# An antibody Fv against a VRR-NUC domain-containing protein

Target, a VRR-NUC domain-containing protein: MREAVVENKLRNATKQRGGIALKFTSPGLAGVPDRLIILPGEKYAFVEVKRPGGKTRPIQKIRHQQLRNLGCKVYILDHPDNITDILNEIQAV

Starting Fv, numbered sequentially along each chain: VH: QVQLVQSGAEVKKPGASVKVSCKASGYTSIYVYFHWVRQAPGQGLEWMGYIDWEDGETKYHQNFKDRVTMTRDTSISTAYMELSRLRSDDTAVYYCARTNRALYIHREFDYWGQGTTVTVSS VL: DIVMSQSPSSLSASVGDRVTITCKSSQSLYNSNNKINYLAWYQQKPGKSPKLLIYWASRLYSGVPDRFSGSGSGTDFTLTISSLQPEDFATYYCQQSLSGWTFGQGTKLEIK

The two are predicted to dock like this:
């Protein structure tokens, strides 16, 4: 399964909940997560999308920890089966 | 559905080593911890450590740090726990268990292996 | 290590009884960044591996009957079985996962 398939399923599931899965980039800062998910009620999280078995690069690990230290939610999505759980957690907290 | 299937029972003499395997089947993300927990007869559960499936990084409880080694073989979806310099009080059931760390706020064990009985007798 | 203390160590009860089991931690299990109490409950029957019942102090794991409930925050937690069934006779463990992983000593629930 290709990363694009996982990403499209995330986008569609987010839209079904009334949210947006924005493509997230930071030109001056490497390793940021691929997506910023925003759901109704100011619920948001960053999601790193990977193909199944795709590993996190060292710079991504650093960046994810920086964001988590600031209180942001950072998820790693390497399988569509985790999409529902991720979105449920974003909405719950 | 994820299943964790462990290797069979072992009988060892004091001073020997034991290596227990835990094979994962079904869909498993690489963003998981595999934990090892033991239970002596009639006693409670004792956490020994984990291995991070993604990068092979380990964390051991200080009580086992000098005697335990946790490894994994990604080609056969199998985690291993080796305990050396066995003593009679290492007689226990050894469990593997899983945390899904892709969901970063989950730290509970959602799947457990069936357990492996290790008996250490003089 | 965060120390986990359960009480009682054992109890006897009849089918249909309401049962409560308590768990205390030596430190708060509350993470203020994500507002989660890192406390789980497991059920273990003789000769079987433990099964997850409750996570985040009060969240029921999928497939677990709703007669099980968890409550508490910080250092004091409770598992409640609202109407005891024959299959509920087992040993119950709490577990903290805020800093490392530590189990309580267990509570054995026996038929009266």
């Amino acid at each position: 399964m290709r990363e694009a398939v996982v990403e499209n399923k995330l986008r569609n599931a987010t839209k079904q909940r009334g949210g947006i899965a924005l493509k997230f980039t930071s030109p001056g800062l490497a390793g940021v997560p691929d997506r910023l998910i925003i759901l109704p009620g100011e619920k948001y999280a960053f999601v790193e999308v990977k193909r199944p078995g795709g590993k996190t690069r060292p710079i991504q690990k650093i960046r994810h920890q920086q964001l988590r230290n600031l209180g942001c939610k950072v998820y790693i999505l390497d399988h569509p089966d985790n999409i529902t759980d991720i979105l449920n957690e974003i909405q719950a907290v | 559905q994820v299943q964790l299937v462990q290797s069979g029972a072992e009988v060892k003499k004091p001073g020997a080593s034991v290596k227990v395997s835990c094979k994962a089947s079904g869909y498993t993300s690489i963003y998981v911890y595999f934990h090892w927990v033991r239970q002596a007869p009639g006693q409670g559960l004792e956490w020994m450590g984990y291995i991070d499936w993604e990068d092979g990084e380990t964390k051991y409880h200080q009580n086992f740090k000098d005697r335990v080694t946790m490894t994994r073989d990604t080609s056969i979806s199998t985690a291993y726990m080796e305990l050396s310099r066995l003593r009679s009080d290492d007689t226990a059931v050894y469990y593997c268990a899983r945390t899904n760390r892709a969901l970063y706020i989950h730290r509970e064990f959602d799947y457990w292996g069936q357990g492996t009985t290790v008996t250490v007798s003089s | 290590d965060i120390v986990m203390s359960q009480s009682p160590s054992s109890l006897s009860a009849s089918v249909g009884d309401r049962v409560t089991i308590t768990c205390k931690s030596s430190q708060s299990l509350y993470n203020s960044n994500n507002k989660i109490n890192y406390l789980a409950w497991y059920q273990q029957k003789p000769g079987k591996s433990p099964k997850l019942l409750i996570y985040w102090a009060s969240r029921l794991y999928s497939g677990v009957p709703d007669r099980f409930s968890g409550s508490g925050s910080g250092t004091d937690f409770t598992l409640t079985i609202s109407s005891l069934q024959p299959e509920d006779f087992a040993t119950y463990y709490c577990q903290q996962s805020l800093s490392g992983w530590t189990f309580g000593q267990g509570t054995k629930l026996e038929i009266k």

All structures and effects on binding described here come from computational prediction, not from laboratory measurement.

## The VH loops across the target surface

The first trial substitutes VH Y27D in CDR-H1, and predicted binding is essentially unchanged. VH Tyr27 rests against target His79, whereas the shorter aspartate finds no lasting partner. The aromatic contact therefore seems to contribute little. The starting Fv remains the working design.

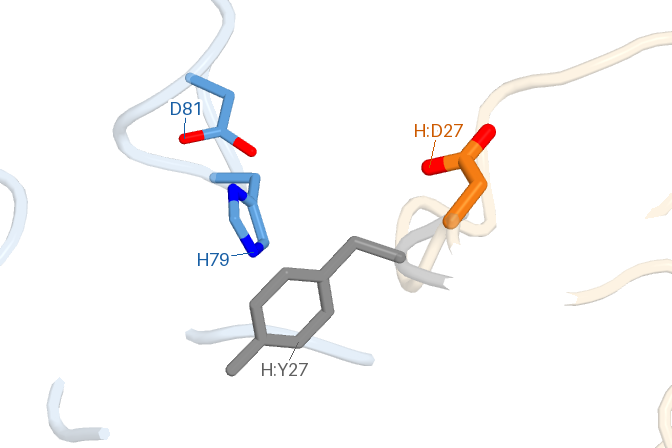
VH Y27D near target His79 and Asp81, with the old side chain in gray, the new one in orange and target residues in blue. The close-ups each come from a single predicted structure, whose polar contacts are dashed; the description keeps to bonds found in a majority of the models.

Trial 2 combines VH Y31D, N100Q and L103Y, and the modelled interaction gets much weaker. In the working design, VH Tyr31 hydrogen-bonds to target Thr56 and the backbone of Gly54 and Thr56, and lies against Ile76 and Asp78. VH Asn100 grazes target Asn82, while VH Leu103 sits against target Asp85 and Ile86. The variant cannot be placed reliably on the target, and no single substitution can be blamed. All three are dropped.

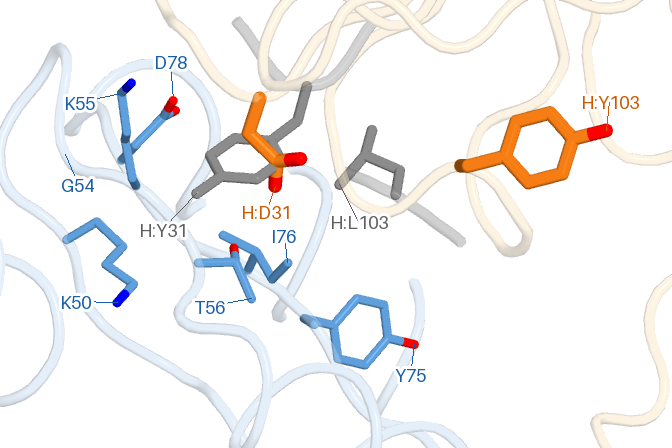
VH Y31D and L103Y, with target residues including Gly54, Thr56, Tyr75, Ile76 and Asp78.

With VH E54L alone, trial 3 brings a large predicted loss. VH Glu54, in CDR-H2, forms a salt bridge with target Lys61 and hydrogen-bonds to the side chain and backbone of Thr56. Leucine can supply neither the charge nor the acceptor oxygens, which probably explains why no dependable bound structure emerges. The glutamate stays.

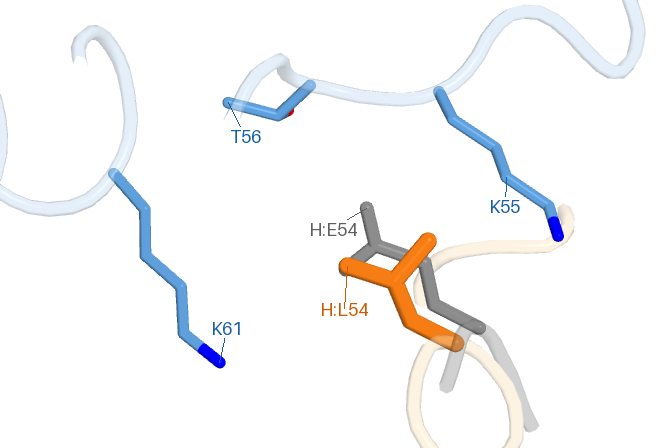
VH E54L beside target Lys55, Thr56 and Lys61.

Trial 4 joins VH Y27N and I30K with VL I36V, and predicted binding is weaker. Before the change, VH Tyr27 meets target His79 and VL Ile36 only brushes target Val93. VH Ile30 fits against target Gly53 and Lys55, and its backbone hydrogen-bonds to Asp78. A lysine there might be repelled by target Lys55, but the variant's placement is uncertain and its substitutions are not tested separately. None is kept.

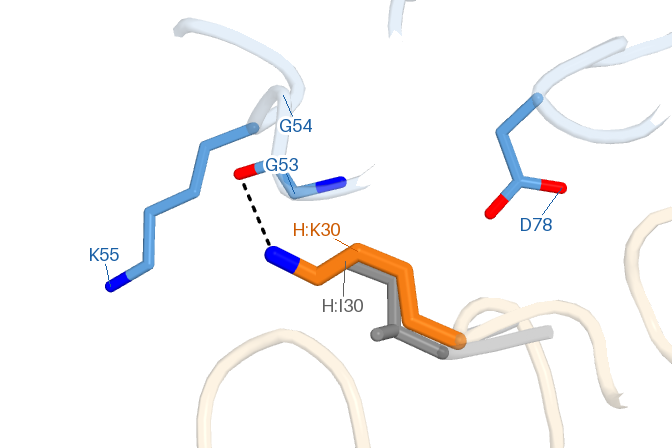
VH I30K with target Gly53, Gly54, Lys55 and Asp78.

## CDR-H3 along the target strand and helix

The VH L103D variant of trial 5 is predicted to bind more weakly. VH Leu103 covers target Asp85 and Ile86 on a helix that also bears Glu89. Aspartate removes nonpolar surface and brings negative charge toward this acidic patch. That is a plausible cause, although the new contacts cannot be established. The working design keeps leucine.

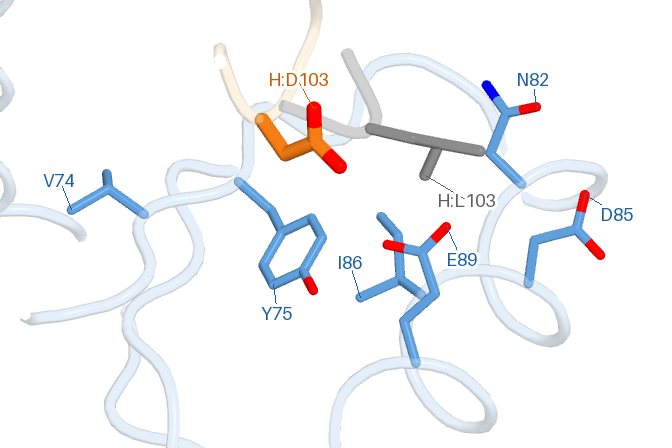
VH L103D among target Val74, Tyr75, Asn82, Asp85, Ile86 and Glu89.

In trial 6, VH Y104F leaves the modelled interaction about as strong as before. VH Tyr104 lies across target Lys73, Val74 and Tyr75, while phenylalanine retains only the contact with Tyr75. The hydroxyl appears dispensable, and contact between the aromatic residues may be what counts. Tyrosine is retained.

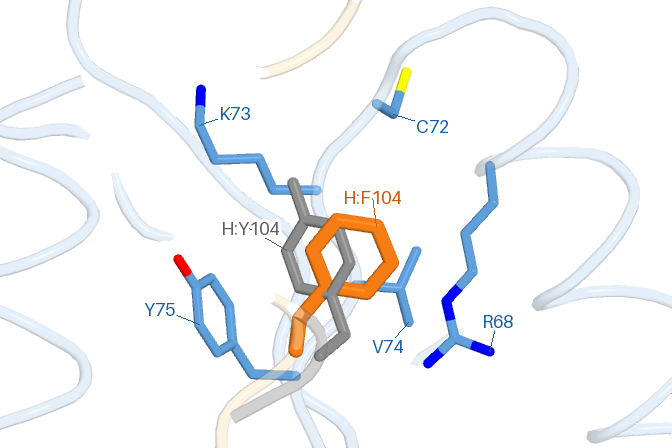
VH Y104F with target Arg68, Cys72, Lys73, Val74 and Tyr75.

Trial 7 substitutes VH H106R, and predicted binding is stronger. The hydrogen bond from VH His106 to target Glu89 becomes a salt bridge. Histidine is mostly uncharged at neutral pH, so the dependable positive charge of arginine probably suits the acidic helix better. Elsewhere, VH Tyr27 gains contact with target Asp81. This variant becomes the working design.

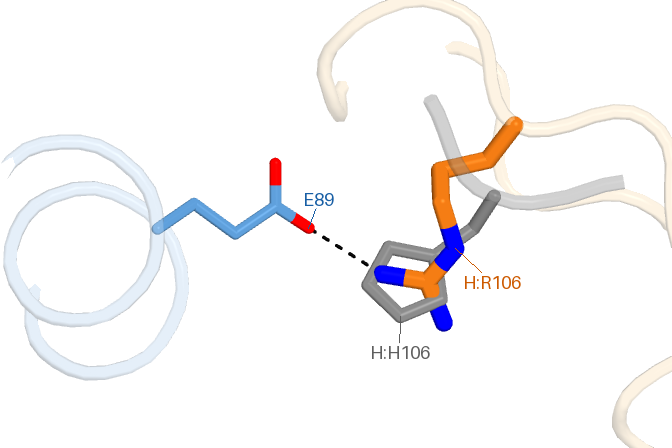
VH H106R beside target Glu89.

## The target loop at Gly53 to Thr56 and its surroundings

Trial 8 brings together VH Y31K, A102L and Y104F, for a large predicted loss. Lysine replaces the ring and hydroxyl with which VH Tyr31 engages target Gly54, Thr56, Ile76 and Asp78. VH Ala102 shares a main-chain hydrogen bond with target Ile76, a close approach that leucine might crowd. VH Y104F was neutral earlier, so suspicion falls on the other two, but there is no trustworthy bound structure to inspect. The set is discarded.

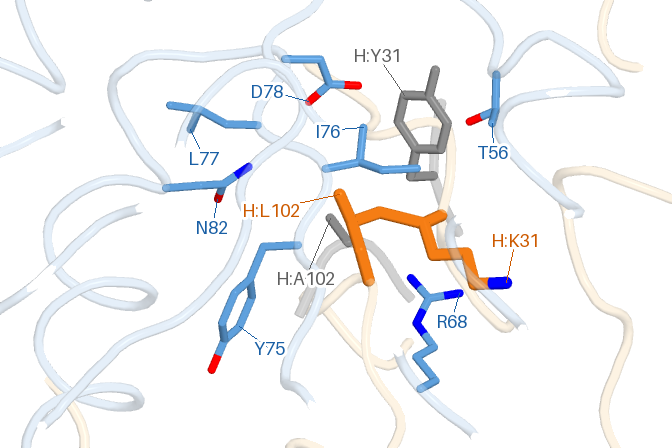
VH Y31K and A102L, with target residues including Thr56, Tyr75, Ile76 and Asp78.

With VH I30W in trial 9, the modelled interaction gets weaker. Tryptophan preserves the contacts of isoleucine with target Gly53, Lys55 and Asp78, and adds a hydrogen bond to the Gly53 backbone. VH Ala102 also settles against target Ile76, while VH Tyr27 leaves target Asp81. These contacts do not clearly explain the loss, though the bulky ring may be harder to accommodate. Isoleucine stays.

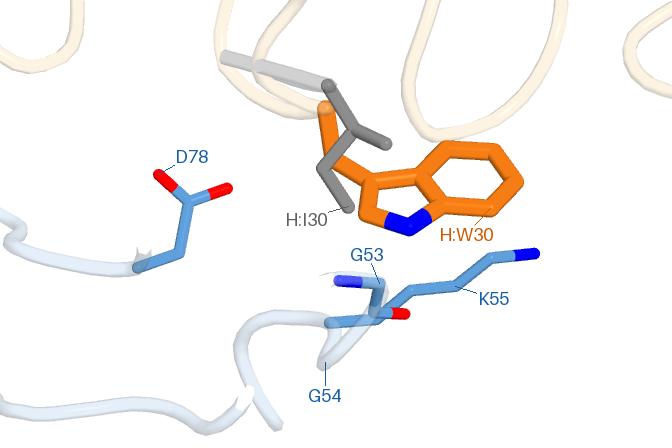
VH I30W next to target Gly53, Gly54, Lys55 and Asp78.

Trial 10 carries VH Y31K, L103G and R106G, and the variant is predicted to bind far more weakly. It gives up the VH Tyr31 network, the contact of VH Leu103 with target Asp85, and the salt bridge from VH Arg106 to target Glu89. The glycines may also loosen CDR-H3. The binding geometry is unresolved, the loss cannot be apportioned, and the working design is unchanged.

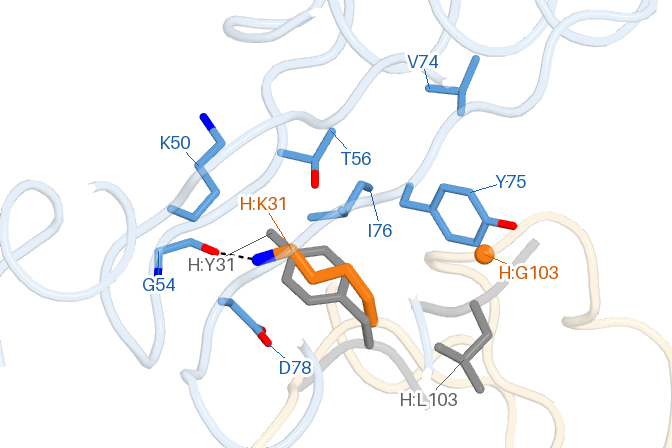
VH Y31K and L103G, with target residues including Gly54, Thr56, Tyr75, Ile76 and Asp78.

Trial 11 makes the single substitution VH Y31F, and predicted binding is weaker. Phenylalanine still lies against target Ile76 and Asp78, but the hydrogen bonds to Gly54 and Thr56 disappear, as does the contact of VH Tyr27 with target Asp81. Because only a hydroxyl is removed, that group appears to matter here in a way it does not at VH Tyr104. The substitution is not adopted.

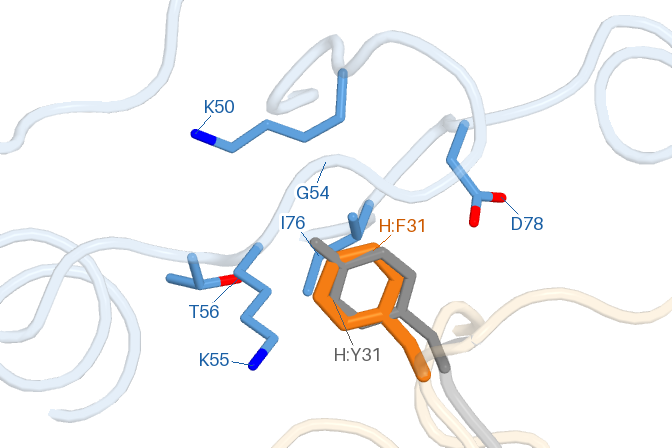
VH Y31F among target Lys50, Gly54, Lys55, Thr56, Ile76 and Asp78.

VH Y31R, E54F and A102D together make the modelled interaction much weaker in trial 12. VH Tyr31 and Glu54, which both hydrogen-bond to target Thr56, are replaced at once, and phenylalanine cannot form the salt bridge to target Lys61. Aspartate adds charge where VH Ala102 approaches the backbone of target Ile76. Any of these could contribute, and the variant has no well-defined placement. It is set aside.

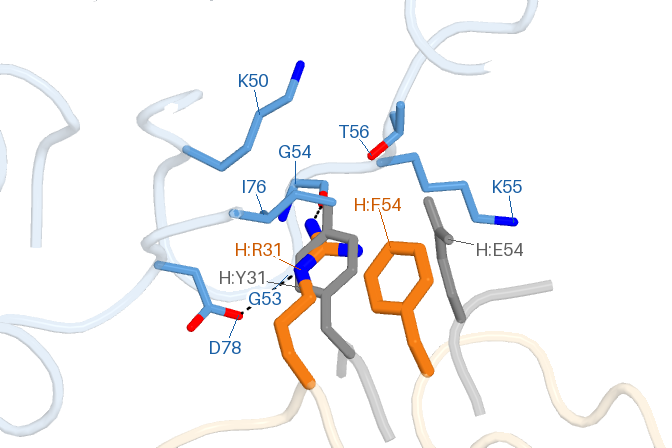
VH Y31R and E54F, with target residues including Gly54, Lys55, Thr56, Ile76 and Asp78.

## CDR-H1, CDR-L1 and the helix face of CDR-H3

Trial 13 combines VH V32L with VL N31H and S32I, giving a predicted gain. None of these positions holds a persistent contact with the target, before or after. Elsewhere, VH Thr28 comes against target His79, VH Asn100 hydrogen-bonds to target Asn82, and VH Ile105 gains contact with target Glu89. VH Tyr27 releases target Asp78, His79 and Asp81. An indirect adjustment of the loops is a reasonable inference, although no one substitution can take the credit. All three enter the working design.

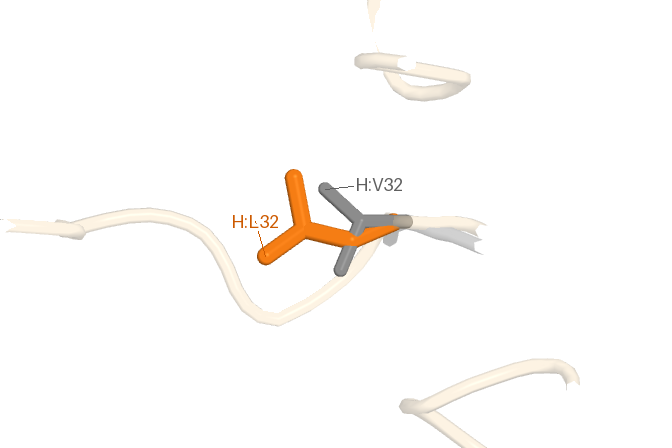
VH V32L, with no target residue near enough to be drawn.

The VH I105L variant of trial 14 is predicted to bind more tightly. VH Ile105 rests against target Glu89, whereas leucine only skims Tyr75 and Glu89, so the contacts do not account for the gain. Moving the side-chain branch away from the backbone may ease the conformation of CDR-H3. Leucine is carried forward.

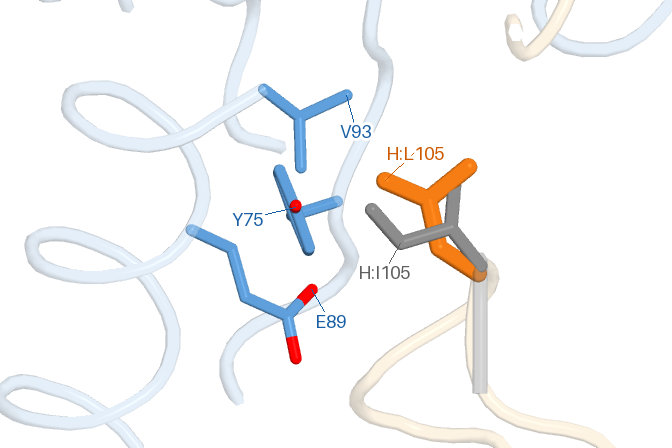
VH I105L near target Tyr75, Glu89 and Val93.

Trial 15 substitutes VH L103S, and predicted binding is much weaker. Serine touches target Tyr75 and hydrogen-bonds to Glu89, but loses the contacts of leucine with Asp85 and Ile86. Together with VH L103D, this suggests that the site needs nonpolar bulk, for which a new hydrogen bond does not compensate. Leucine remains.

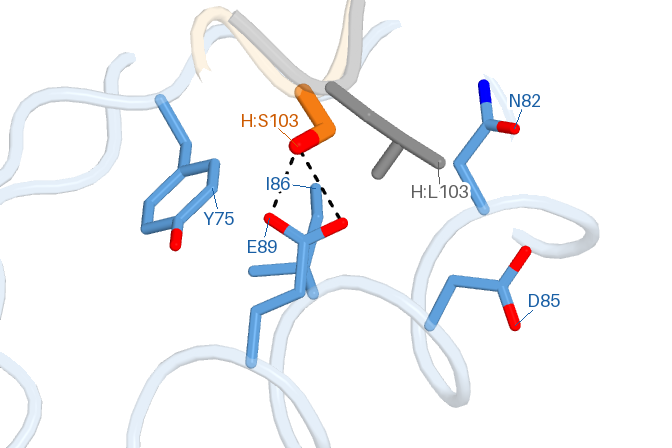
VH L103S among target Tyr75, Asn82, Asp85, Ile86 and Glu89.

## The interface as a whole

The best design is the one from trial 14, carrying VH V32L, I105L and H106R with VL N31H and S32I. It is predicted to bind far more tightly than the starting Fv, and its interface is modelled with confidence.

Final design: VH: QVQLVQSGAEVKKPGASVKVSCKASGYTSIYLYFHWVRQAPGQGLEWMGYIDWEDGETKYHQNFKDRVTMTRDTSISTAYMELSRLRSDDTAVYYCARTNRALYLRREFDYWGQGTTVTVSS VL: DIVMSQSPSSLSASVGDRVTITCKSSQSLYHINNKINYLAWYQQKPGKSPKLLIYWASRLYSGVPDRFSGSGSGTDFTLTISSLQPEDFATYYCQQSLSGWTFGQGTKLEIK

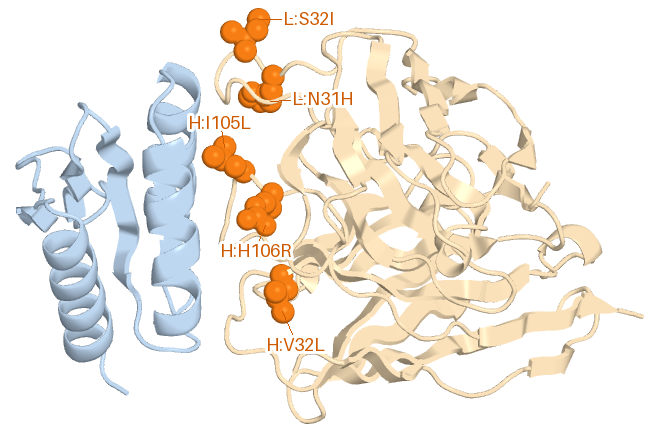
The final complex, with the target in pale blue, the Fv in pale orange and side chains that differ from the start as orange spheres.

Around target Gly53 to Thr56, the predictions favor well-placed polar groups. VH position 31 calls for tyrosine, with its hydroxyl toward target Gly54 and Thr56 and its ring against Ile76 and Asp78. VH position 54 suits glutamate, which pairs with target Lys61 alongside the untested VH Asp55. At VH position 30, isoleucine is preferred to tryptophan.

Along the target's acidic helix and adjacent strand, the predictions favor leucine at VH position 103, over target Asp85 and Ile86, and arginine at VH position 106, opposite target Glu89. VH position 104 accepts tyrosine or phenylalanine against target Tyr75. VH Leu105 and the combination of VH Leu32 with VL His31 and Ile32 are also favored, apparently through indirect effects.

On this computed evidence, a binder should avoid small polar or acidic side chains at VH position 103, hydrophobic ones at VH position 54, and loss of the hydroxyl at VH position 31. An added hydrogen bond is not enough to justify a substitution, since both VH I30W and L103S gain one and are predicted to bind more weakly.